Biochemist: The target is an HNH domain-containing protein from a termite gut metagenome, possibly just one domain of it: MEEETHWVYNGKNTSRWTYSYAWIYYWEENTGLTAHRCSACGDVTGKLVGAHVYKAGILGRRTSRLDRNYYIVPLCYSCNNFNNDYKFKVTSIFVPVPSNN

The starting antibody Fv, numbered sequentially along each chain, is: VH: EVQLQESGPSLVKPSQTLSLTCSVTGDSVTSDGWSWIRKFPGNKLEYMGYIAFNGQTFYHPSLKSRISITRDTSKNQYYLQLNSVTTEDTATYYCARSSLDYWGQGTSVTVSS VL: DIVLTQSPATLSVTPGDSVSLSCRASQSILEALHWYQQKSHESPRLLIKYADELQSGIPSRFSGSGSGTDFTLSINSVETEDFGMYFCQQSYNWPKTFGGGTKLEIK

Folding the sequences together gives this model.
């Protein structure tokens, strides 16, 4: 798996996702890597969470028409808590949230 | 060891642009985030903003209209530009790694006619 | 913005005293609270991160505690090199913010 850079928004209403253990460990299991930095700001010294994000649309659209999935990426607290009305760049391996389908 | 060194003018006239340089050694400006912090007279600290490893910038909302943080990867430096300064921008300016574990020594800037 | 309120504004003590410095957040910030020392004519120095994680090279007389909104920096048996300013800082939300500081001074 390779790192990708995408404009994203923080997910809304993520409390409804099934949560059997910390999402950061879900990301580590699916990538085979240890999360070592915030995927938005690059902080290597901070605590990281497995943040829920979705890809931003193009041409002024809020959501991507090509990819409507939610993903898990490692973020620090402050980047995970960004106002979800604003998009930001993330460089990570994007791990899809488990599908119910 | 990571070391940071601020440089720039110590006196700037009102309405001008304050421009500061931070030289980084012991780490790459592209492998971490790099911030500007200022300390006002009276010991109030403000986290002005930072540039992330991937080049995106985050600015304090009160400064968003007049602040710019950029970098030069070939010189391993990053920069602060603060437009339209007033006497209220008089402070000691620090560069620091964005997690604030390494700081420069600070540079005092006075905005005065 | 998250406001951090430090108290007291000034602590006057004799070397050998033990002290506690308070930082209160305007909302829960979990454990994302960090402590800095700044002596005259020096840059801030990180002492404690994430409420209670003592940084390498910091004397063991420094310790931190708290979570949520109420945080404490403790100095057991203050030494002469400990006098100066102490700031708390939160990394839970953007913008990251600092407390107003506590001055630790010799009595």
């Amino acid at each position: 798996m390779e790192e990708e850079t995408h404009w994203v928004y923080n997910g809304k209403n993520t409390s409804r996702w099934t949560y059997s253990y910390a999402w950061i460990y879900y990301w580590e299991e699916n990538t085979g890597l240890t999360a070592h930095r915030c995927s938005a700001c690059g902080d290597v010294t901070g605590k990281l969470v497995g943040a829920h994000v979705y890809k931003a649309g193009i041409l002024g659209r809020r959501t991507s028409r090509l990819d409507r999935n939610y993903y898990i990426v490692p973020l620090c607290y402050s980047c995970n808590n960004f106002n979800n009305d604003y998009k930001f760049k993330v460089t990570s391996i994007f791990v899809p949230v488990p599908s119910n389908n | 060891e990571v070391q940071l060194q601020e440089s720039g003018p110590s006196l700037v006239k009102p309405s001008q642009t304050l421009s500061l340089t931070c030289s980084v050694t012991g780490d790459s400006v592209t492998s971490d985030g790099w911030s500007w912090i200022r300390k006002f007279p009276g010991n109030k600290l403000e986290y002005m903003g930072y540039i992330a490893f991937n080049g995106q910038t985050f600015y304090h909302p009160s400064l968003k209209s007049r602040i710019s943080i950029t970098r030069d990867t070939s010189k391993n430096q990053y920069y602060l530009q603060l437009n339209s300064v007033t006497t209220e921008d008089t402070a000691t300016y620090y560069c620091a790694r964005s997690s604030l574990d390494y700081w420069g020594q600070g540079t005092s800037v006075t905005v005065s006619s | 913005d998250i406001v951090l309120t430090q108290s007291p504004a000034t602590l006057s003590v004799t070397p050998g005293d033990s002290v506690s410095l308070s930082c209160r957040a305007s909302q829960s910030i979990l454990e994302a609270l960090h402590w800095y020392q700044q002596k005259s004519h020096e840059s801030p120095r990180l002492l404690i991160k994430y409420a209670d994680e003592l940084q390498s090279g910091i004397p063991s007389r420094f310790s931190g505690s708290g979570s949520g909104t109420d945080f404490t920096l403790s100095i057991n048996s203050v030494e002469t090199e400990d006098f100066g300013m102490y700031f708390c800082q939160q990394s839970y939300n953007w913008p990251k913010t600092f407390g107003g500081g506590t001055k630790l001074e010799i009595k």

Structural biologist: All the structures and binding effects we discuss are computed predictions, not measurements.

Biochemist: If we make heavy F53→A, do we lose affinity?

Structural biologist: Yes, predicted affinity falls sharply, so the starting design stays the reference. This CDR-H2 ring lies against target R37, S39, A40, C41, G42 and T91, whereas alanine only grazes C41. A broad side chain seems necessary to cover that loop surface.

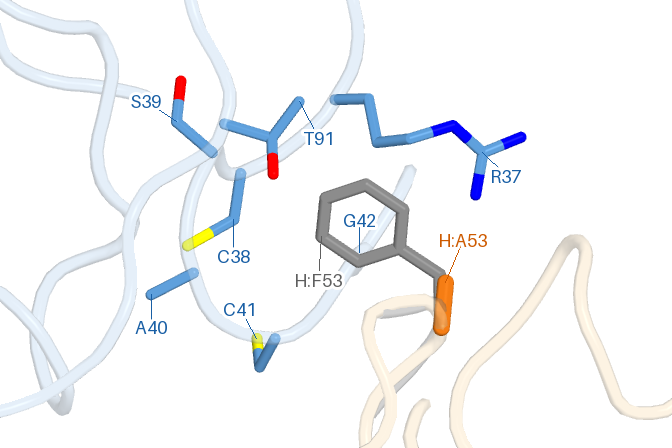
Heavy F53→A beside target R37, S39 to G42 and T91, with the old side chain gray, the new one orange and target residues blue. Throughout, dashed lines are the polar contacts of just the one model drawn; some don't hold up in repeat predictions, and the text doesn't count them.

Biochemist: Would you tag heavy D32→A as better, worse or a tie?

Structural biologist: A predicted tie, and it is not kept. The CDR-H1 aspartate only skims target C41 to V44, so there is probably little to lose. Nearby, heavy N54 trades a backbone hydrogen bond with target K89 for a bond to T91.

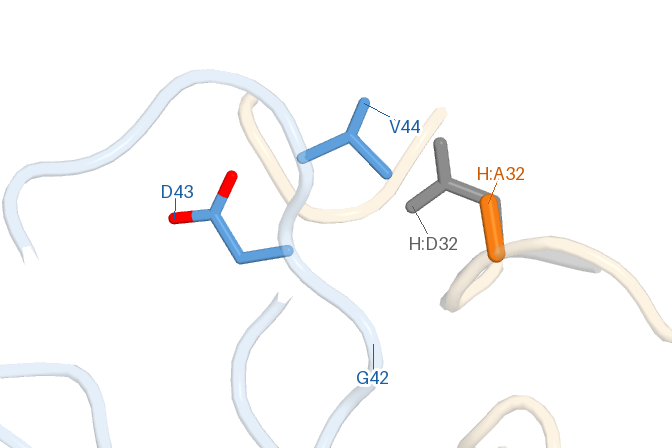
Heavy D32→A with target G42, D43 and V44.

Biochemist: Does heavy G55→E + light W94→N hurt or help binding?

Structural biologist: It helps in the prediction, and this mutant becomes the reference. Heavy 55 has no steady target contact either way, and light 94, in CDR-L3, meets target F82 with either side chain. Elsewhere, heavy N54 and light K49 gain hydrogen bonds to target T91 and T45, while some packing against A40 and Y77 disappears. The contacts do not reveal which substitution is responsible.

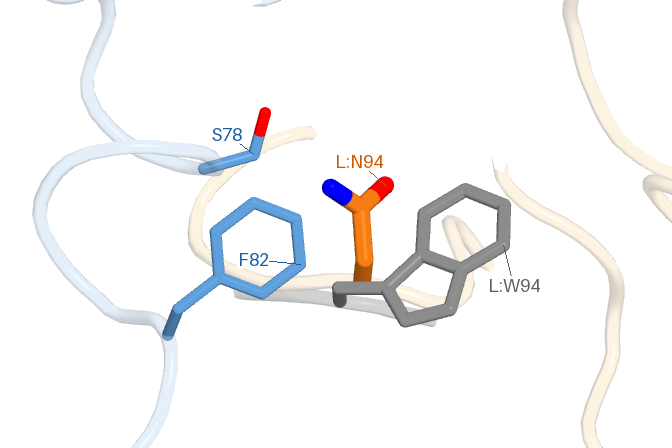
Light W94→N with target S78 and F82.

Biochemist: Does heavy D32→E + heavy F53→D + heavy R97→K + light Y92→I cost us affinity?

Structural biologist: Yes, a great deal by prediction, so we discard it. The mutant cannot be placed reliably on the target, leaving its new contacts unknown. Losing the heavy F53 ring is a plausible cause, given the alanine result. But heavy D32 also rested against target V44, heavy R97 brushed V44 and T45, and light Y92 engaged N81.

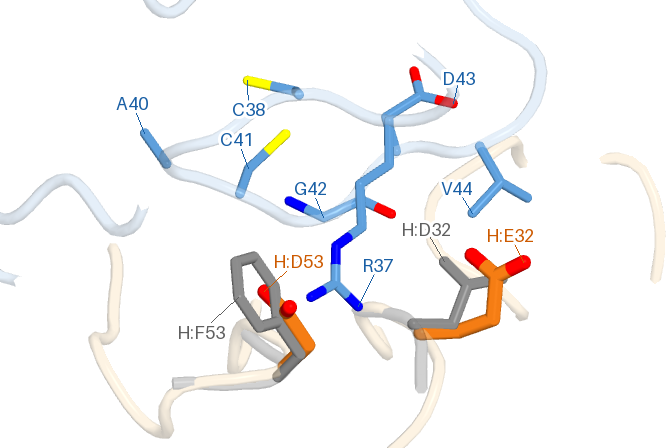
Heavy F53→D + heavy D32→E laid onto the reference pose, with target R37, C38 and A40 to V44.

Biochemist: How would you tag heavy S99→I + light E31→D + light Y50→G + light Y92→R?

Structural biologist: Far worse as modelled, with no trustworthy binding pose, and the reference stands. In the reference, these positions engage target T45, G46, K47, Y77 and N81. Glycine removes the light Y50 ring that covers G46, K47 and Y77 and hydrogen-bonds to the K47 backbone. That looks costly, though the four effects cannot be separated.

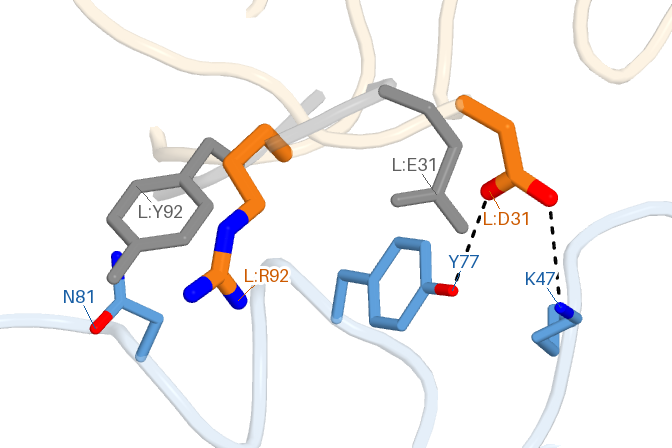
Light Y92→R + light E31→D with target K47, Y77 and N81.

Biochemist: Say whether heavy F58→W hurts or helps.

Structural biologist: Neither, as predicted, so phenylalanine stays. Both rings sit against target F82 from CDR-H2, suggesting that the smaller aromatic already does the job. Light K49 loses one hydrogen bond to target T45 without apparent cost.

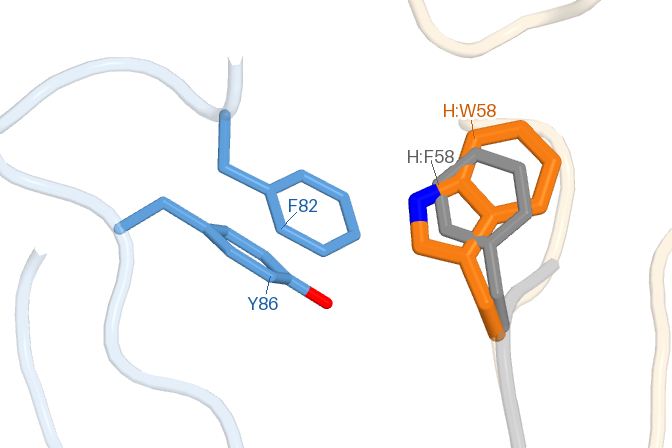
Heavy F58→W with target F82 and Y86.

Biochemist: If we make heavy Q56→N, does affinity drop?

Structural biologist: No, we gain predicted affinity and have a new reference. Both amides hydrogen-bond to the backbone of target A40 and K89 and lie against K89. The shorter one may let CDR-H2 settle more favorably: heavy N54 now nestles against target T91, and heavy S31 bonds through its backbone to R37. Against that, the heavy N54 bond to target K89 and the light Y50 contact with Y77 are lost.

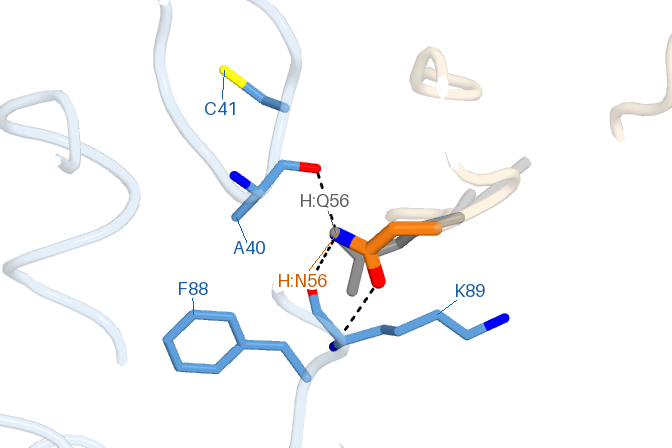
Heavy Q56→N with target A40, C41, F88 and K89.

Biochemist: Better, worse or a tie for heavy Y50→M + heavy A52→L + heavy D101→Q + light K49→T?

Structural biologist: Much worse in the prediction, so none is kept. Methionine gives up the tyrosine's contact with target C41, and threonine loses the lysine's hydrogen bonds to T45. Leucine reaches target A40 and C41 but may crowd the loop, and heavy D32 ends up near the like-charged target D43. Heavy 101 stays marginal. Several losses could be adding up.

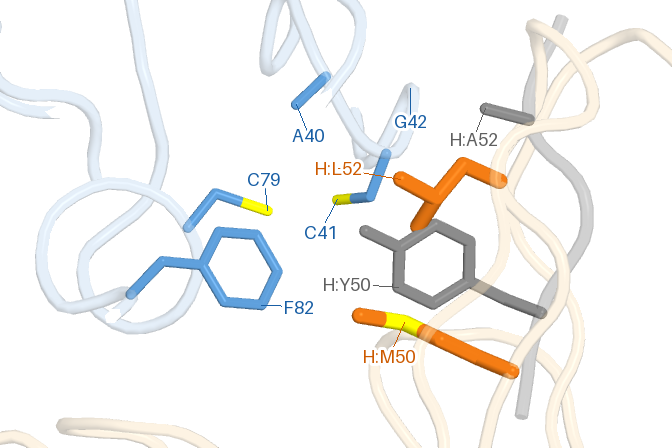
Heavy A52→L + heavy Y50→M with target A40, C41, G42, C79 and F82.

Biochemist: Does light D52→N help or hurt?

Structural biologist: Neither, computationally, and the reference is unchanged. This CDR-L2 position makes no lasting target contact with either residue, which probably explains why its charge matters little.

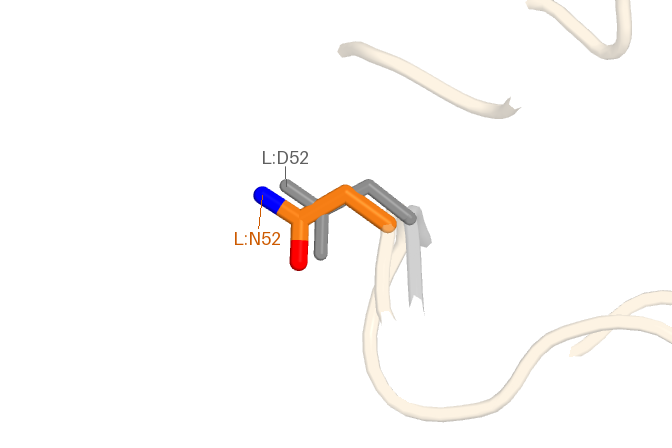
Light D52→N, with no target residue close enough to draw.

Biochemist: Do we lose affinity with light E31→D alone?

Structural biologist: No, predicted affinity is kept, though glutamate remains in the reference. The shorter CDR-L1 acid preserves the salt bridge to target K47 but lets go of Y77, and heavy S99 loses its hydrogen bond to T45. The lost contacts appear dispensable here.

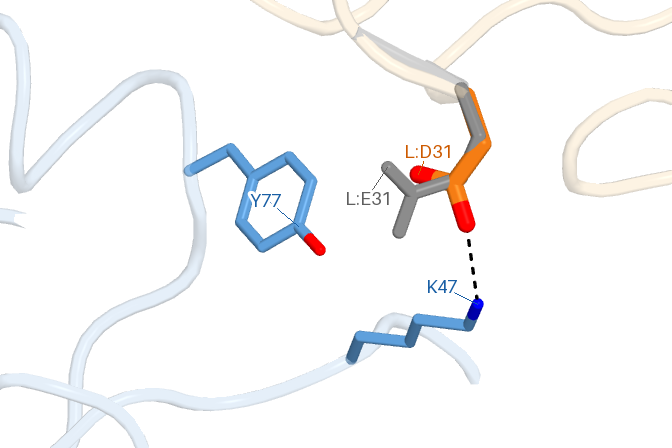
Light E31→D with target K47 and Y77.

Biochemist: What tag goes on heavy S98→P + heavy S99→R + light K49→R + light N94→D?

Structural biologist: Worse, by a wide predicted margin, and we set it aside. Light R49 forms a salt bridge with target D43, but both arginines leave T45 and turn to V44. Light D94 loses target F82, and proline removes the faint contact of heavy 98 with C41 to D43. The new charge pair apparently cannot make up for the rest.

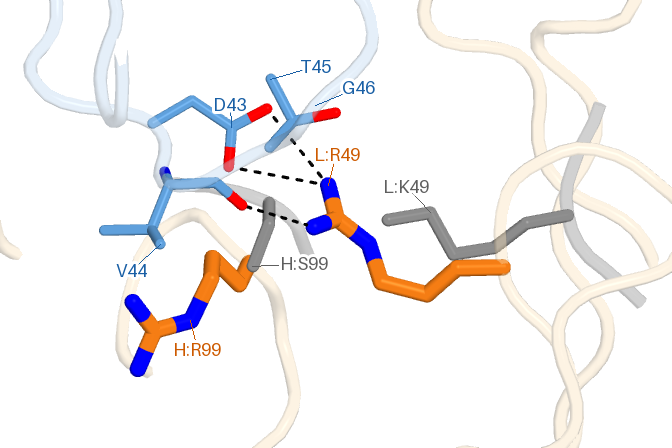
Heavy S99→R + light K49→R with target D43, V44, T45 and G46.

Biochemist: Is binding hurt or helped by heavy D32→A + heavy A52→S + heavy S98→R + light K96→Y?

Structural biologist: Helped, the prediction says, and all four enter the reference. Heavy S52 keeps the contact with target C41 and adds hydrogen bonds to the backbone of A40, C41 and G42, so a small hydroxyl seems to suit this loop. Heavy R98, in CDR-H3, lies along target C41 and D43 and bonds to S78, which light S91 releases. Heavy G33 also gains a backbone bond to target G42. Heavy A32 and light Y96 make only glancing contact. The serine and arginine are the likeliest contributors, but neither is tested alone.

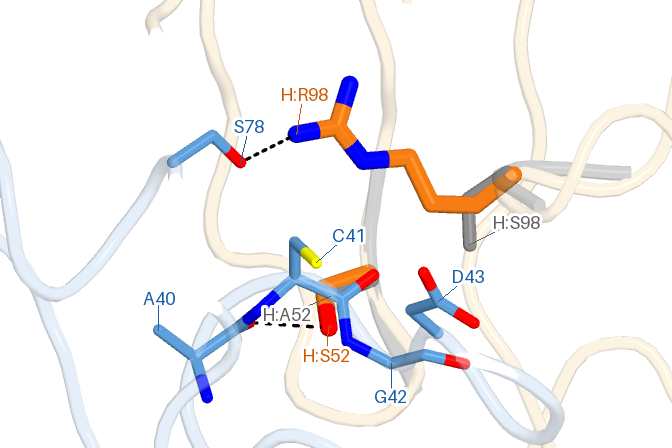
Heavy A52→S + heavy S98→R with target A40 to D43 and S78.

Biochemist: If we make heavy S99→A, does affinity suffer?

Structural biologist: No, it is predicted to hold, and serine stays. In this reference the CDR-H3 serine touches target T45 without a hydrogen bond, and alanine does the same, so the hydroxyl seems unnecessary.

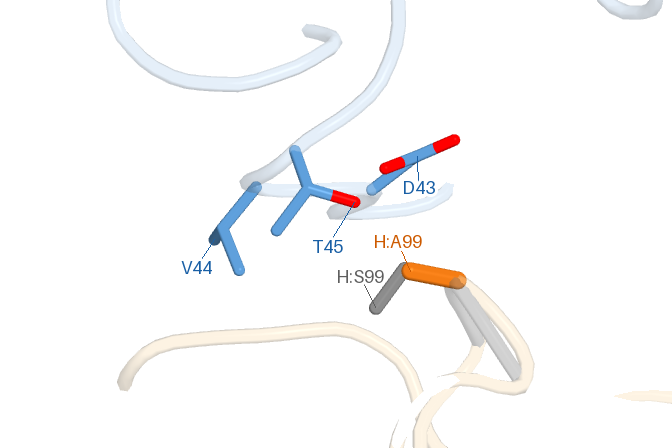
Heavy S99→A with target D43, V44 and T45.

Biochemist: How do you rate heavy N56→Q + light N94→W?

Structural biologist: Far worse as computed, so both asparagines remain. Glutamine keeps the bond to the target K89 backbone but loses A40, and heavy S52 loses its bonds to C41 and G42. Tryptophan only grazes target F82. Both starting residues are back, and the longer amide may unsettle the CDR-H2 bonding network, although the tryptophan could share the blame.

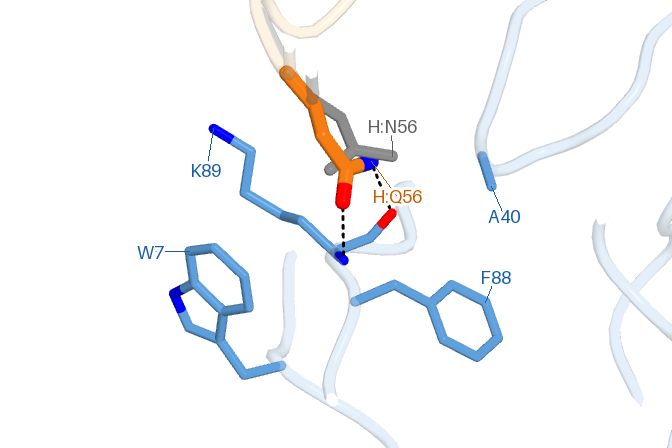
Heavy N56→Q with target W7, A40, F88 and K89.

Biochemist: Say whether heavy S52→D + heavy N54→S + heavy S99→N + light Y92→F hurts or helps.

Structural biologist: It hurts predicted binding badly and is dropped. Aspartate loses the serine's hydrogen bonds to the target A40 to G42 backbone, plausibly because a carboxylate cannot donate to carbonyl oxygens. Heavy S54 keeps its bonds but no longer rests against target T91. Heavy N99 bonds to target T45, and light F92 retains Y77 and N81. Heavy 52 is therefore the main suspect, without proof.

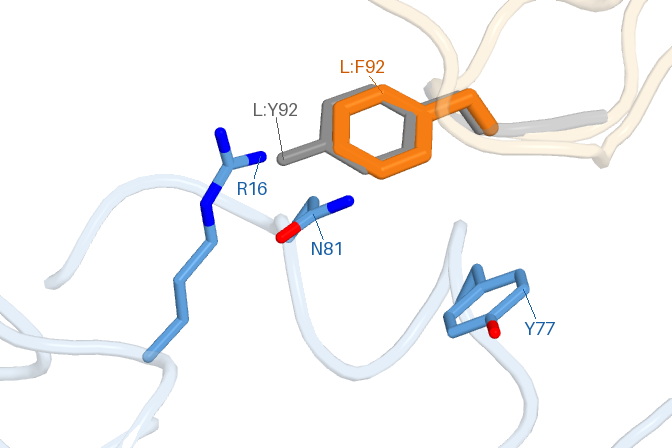
Light Y92→F with target R16, Y77 and N81.

Biochemist: Which design is best overall?

Structural biologist: The one with heavy D32→A + A52→S + G55→E + Q56→N + S98→R and light W94→N + K96→Y. It has a confidently modelled interface and is predicted to bind far better than the start: VH: EVQLQESGPSLVKPSQTLSLTCSVTGDSVTSAGWSWIRKFPGNKLEYMGYISFNENTFYHPSLKSRISITRDTSKNQYYLQLNSVTTEDTATYYCARRSLDYWGQGTSVTVSS VL: DIVLTQSPATLSVTPGDSVSLSCRASQSILEALHWYQQKSHESPRLLIKYADELQSGIPSRFSGSGSGTDFTLSINSVETEDFGMYFCQQSYNNPYTFGGGTKLEIK

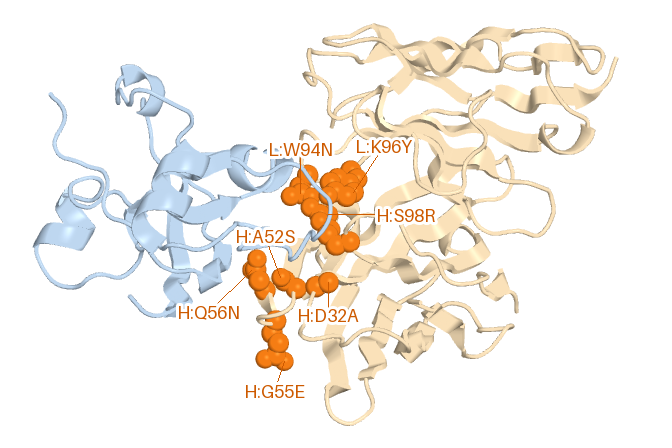
The final complex, with the target pale blue, the binder pale orange and side chains that differ from the start as orange spheres.

Biochemist: What does this target want from a binder?

Structural biologist: The predictions favor a close fit around the target's R37 to D43 loop. Single substitutions support a large ring at heavy 53 and asparagine over glutamine at heavy 56, bonding to the backbone of target A40 and K89. Combined substitutions suggest a small hydrogen-bond donor at heavy 52 and arginine at heavy 98, reaching target S78.

Around that core, the best model sets heavy Y50 against target C41, heavy N54 against T91, and an aromatic at heavy 58 against F82. Light K49 bonds to target T45, an acid at light 31 pairs with K47, and light Y50 and Y92 contact Y77. Serine or alanine suffices at heavy 99.

Avoid stripping the heavy 53 ring. With less certainty, since these changes come in groups, avoid bulk or negative charge at heavy 52, larger residues at heavy 99, and replacing either chain's Y50 or light K49.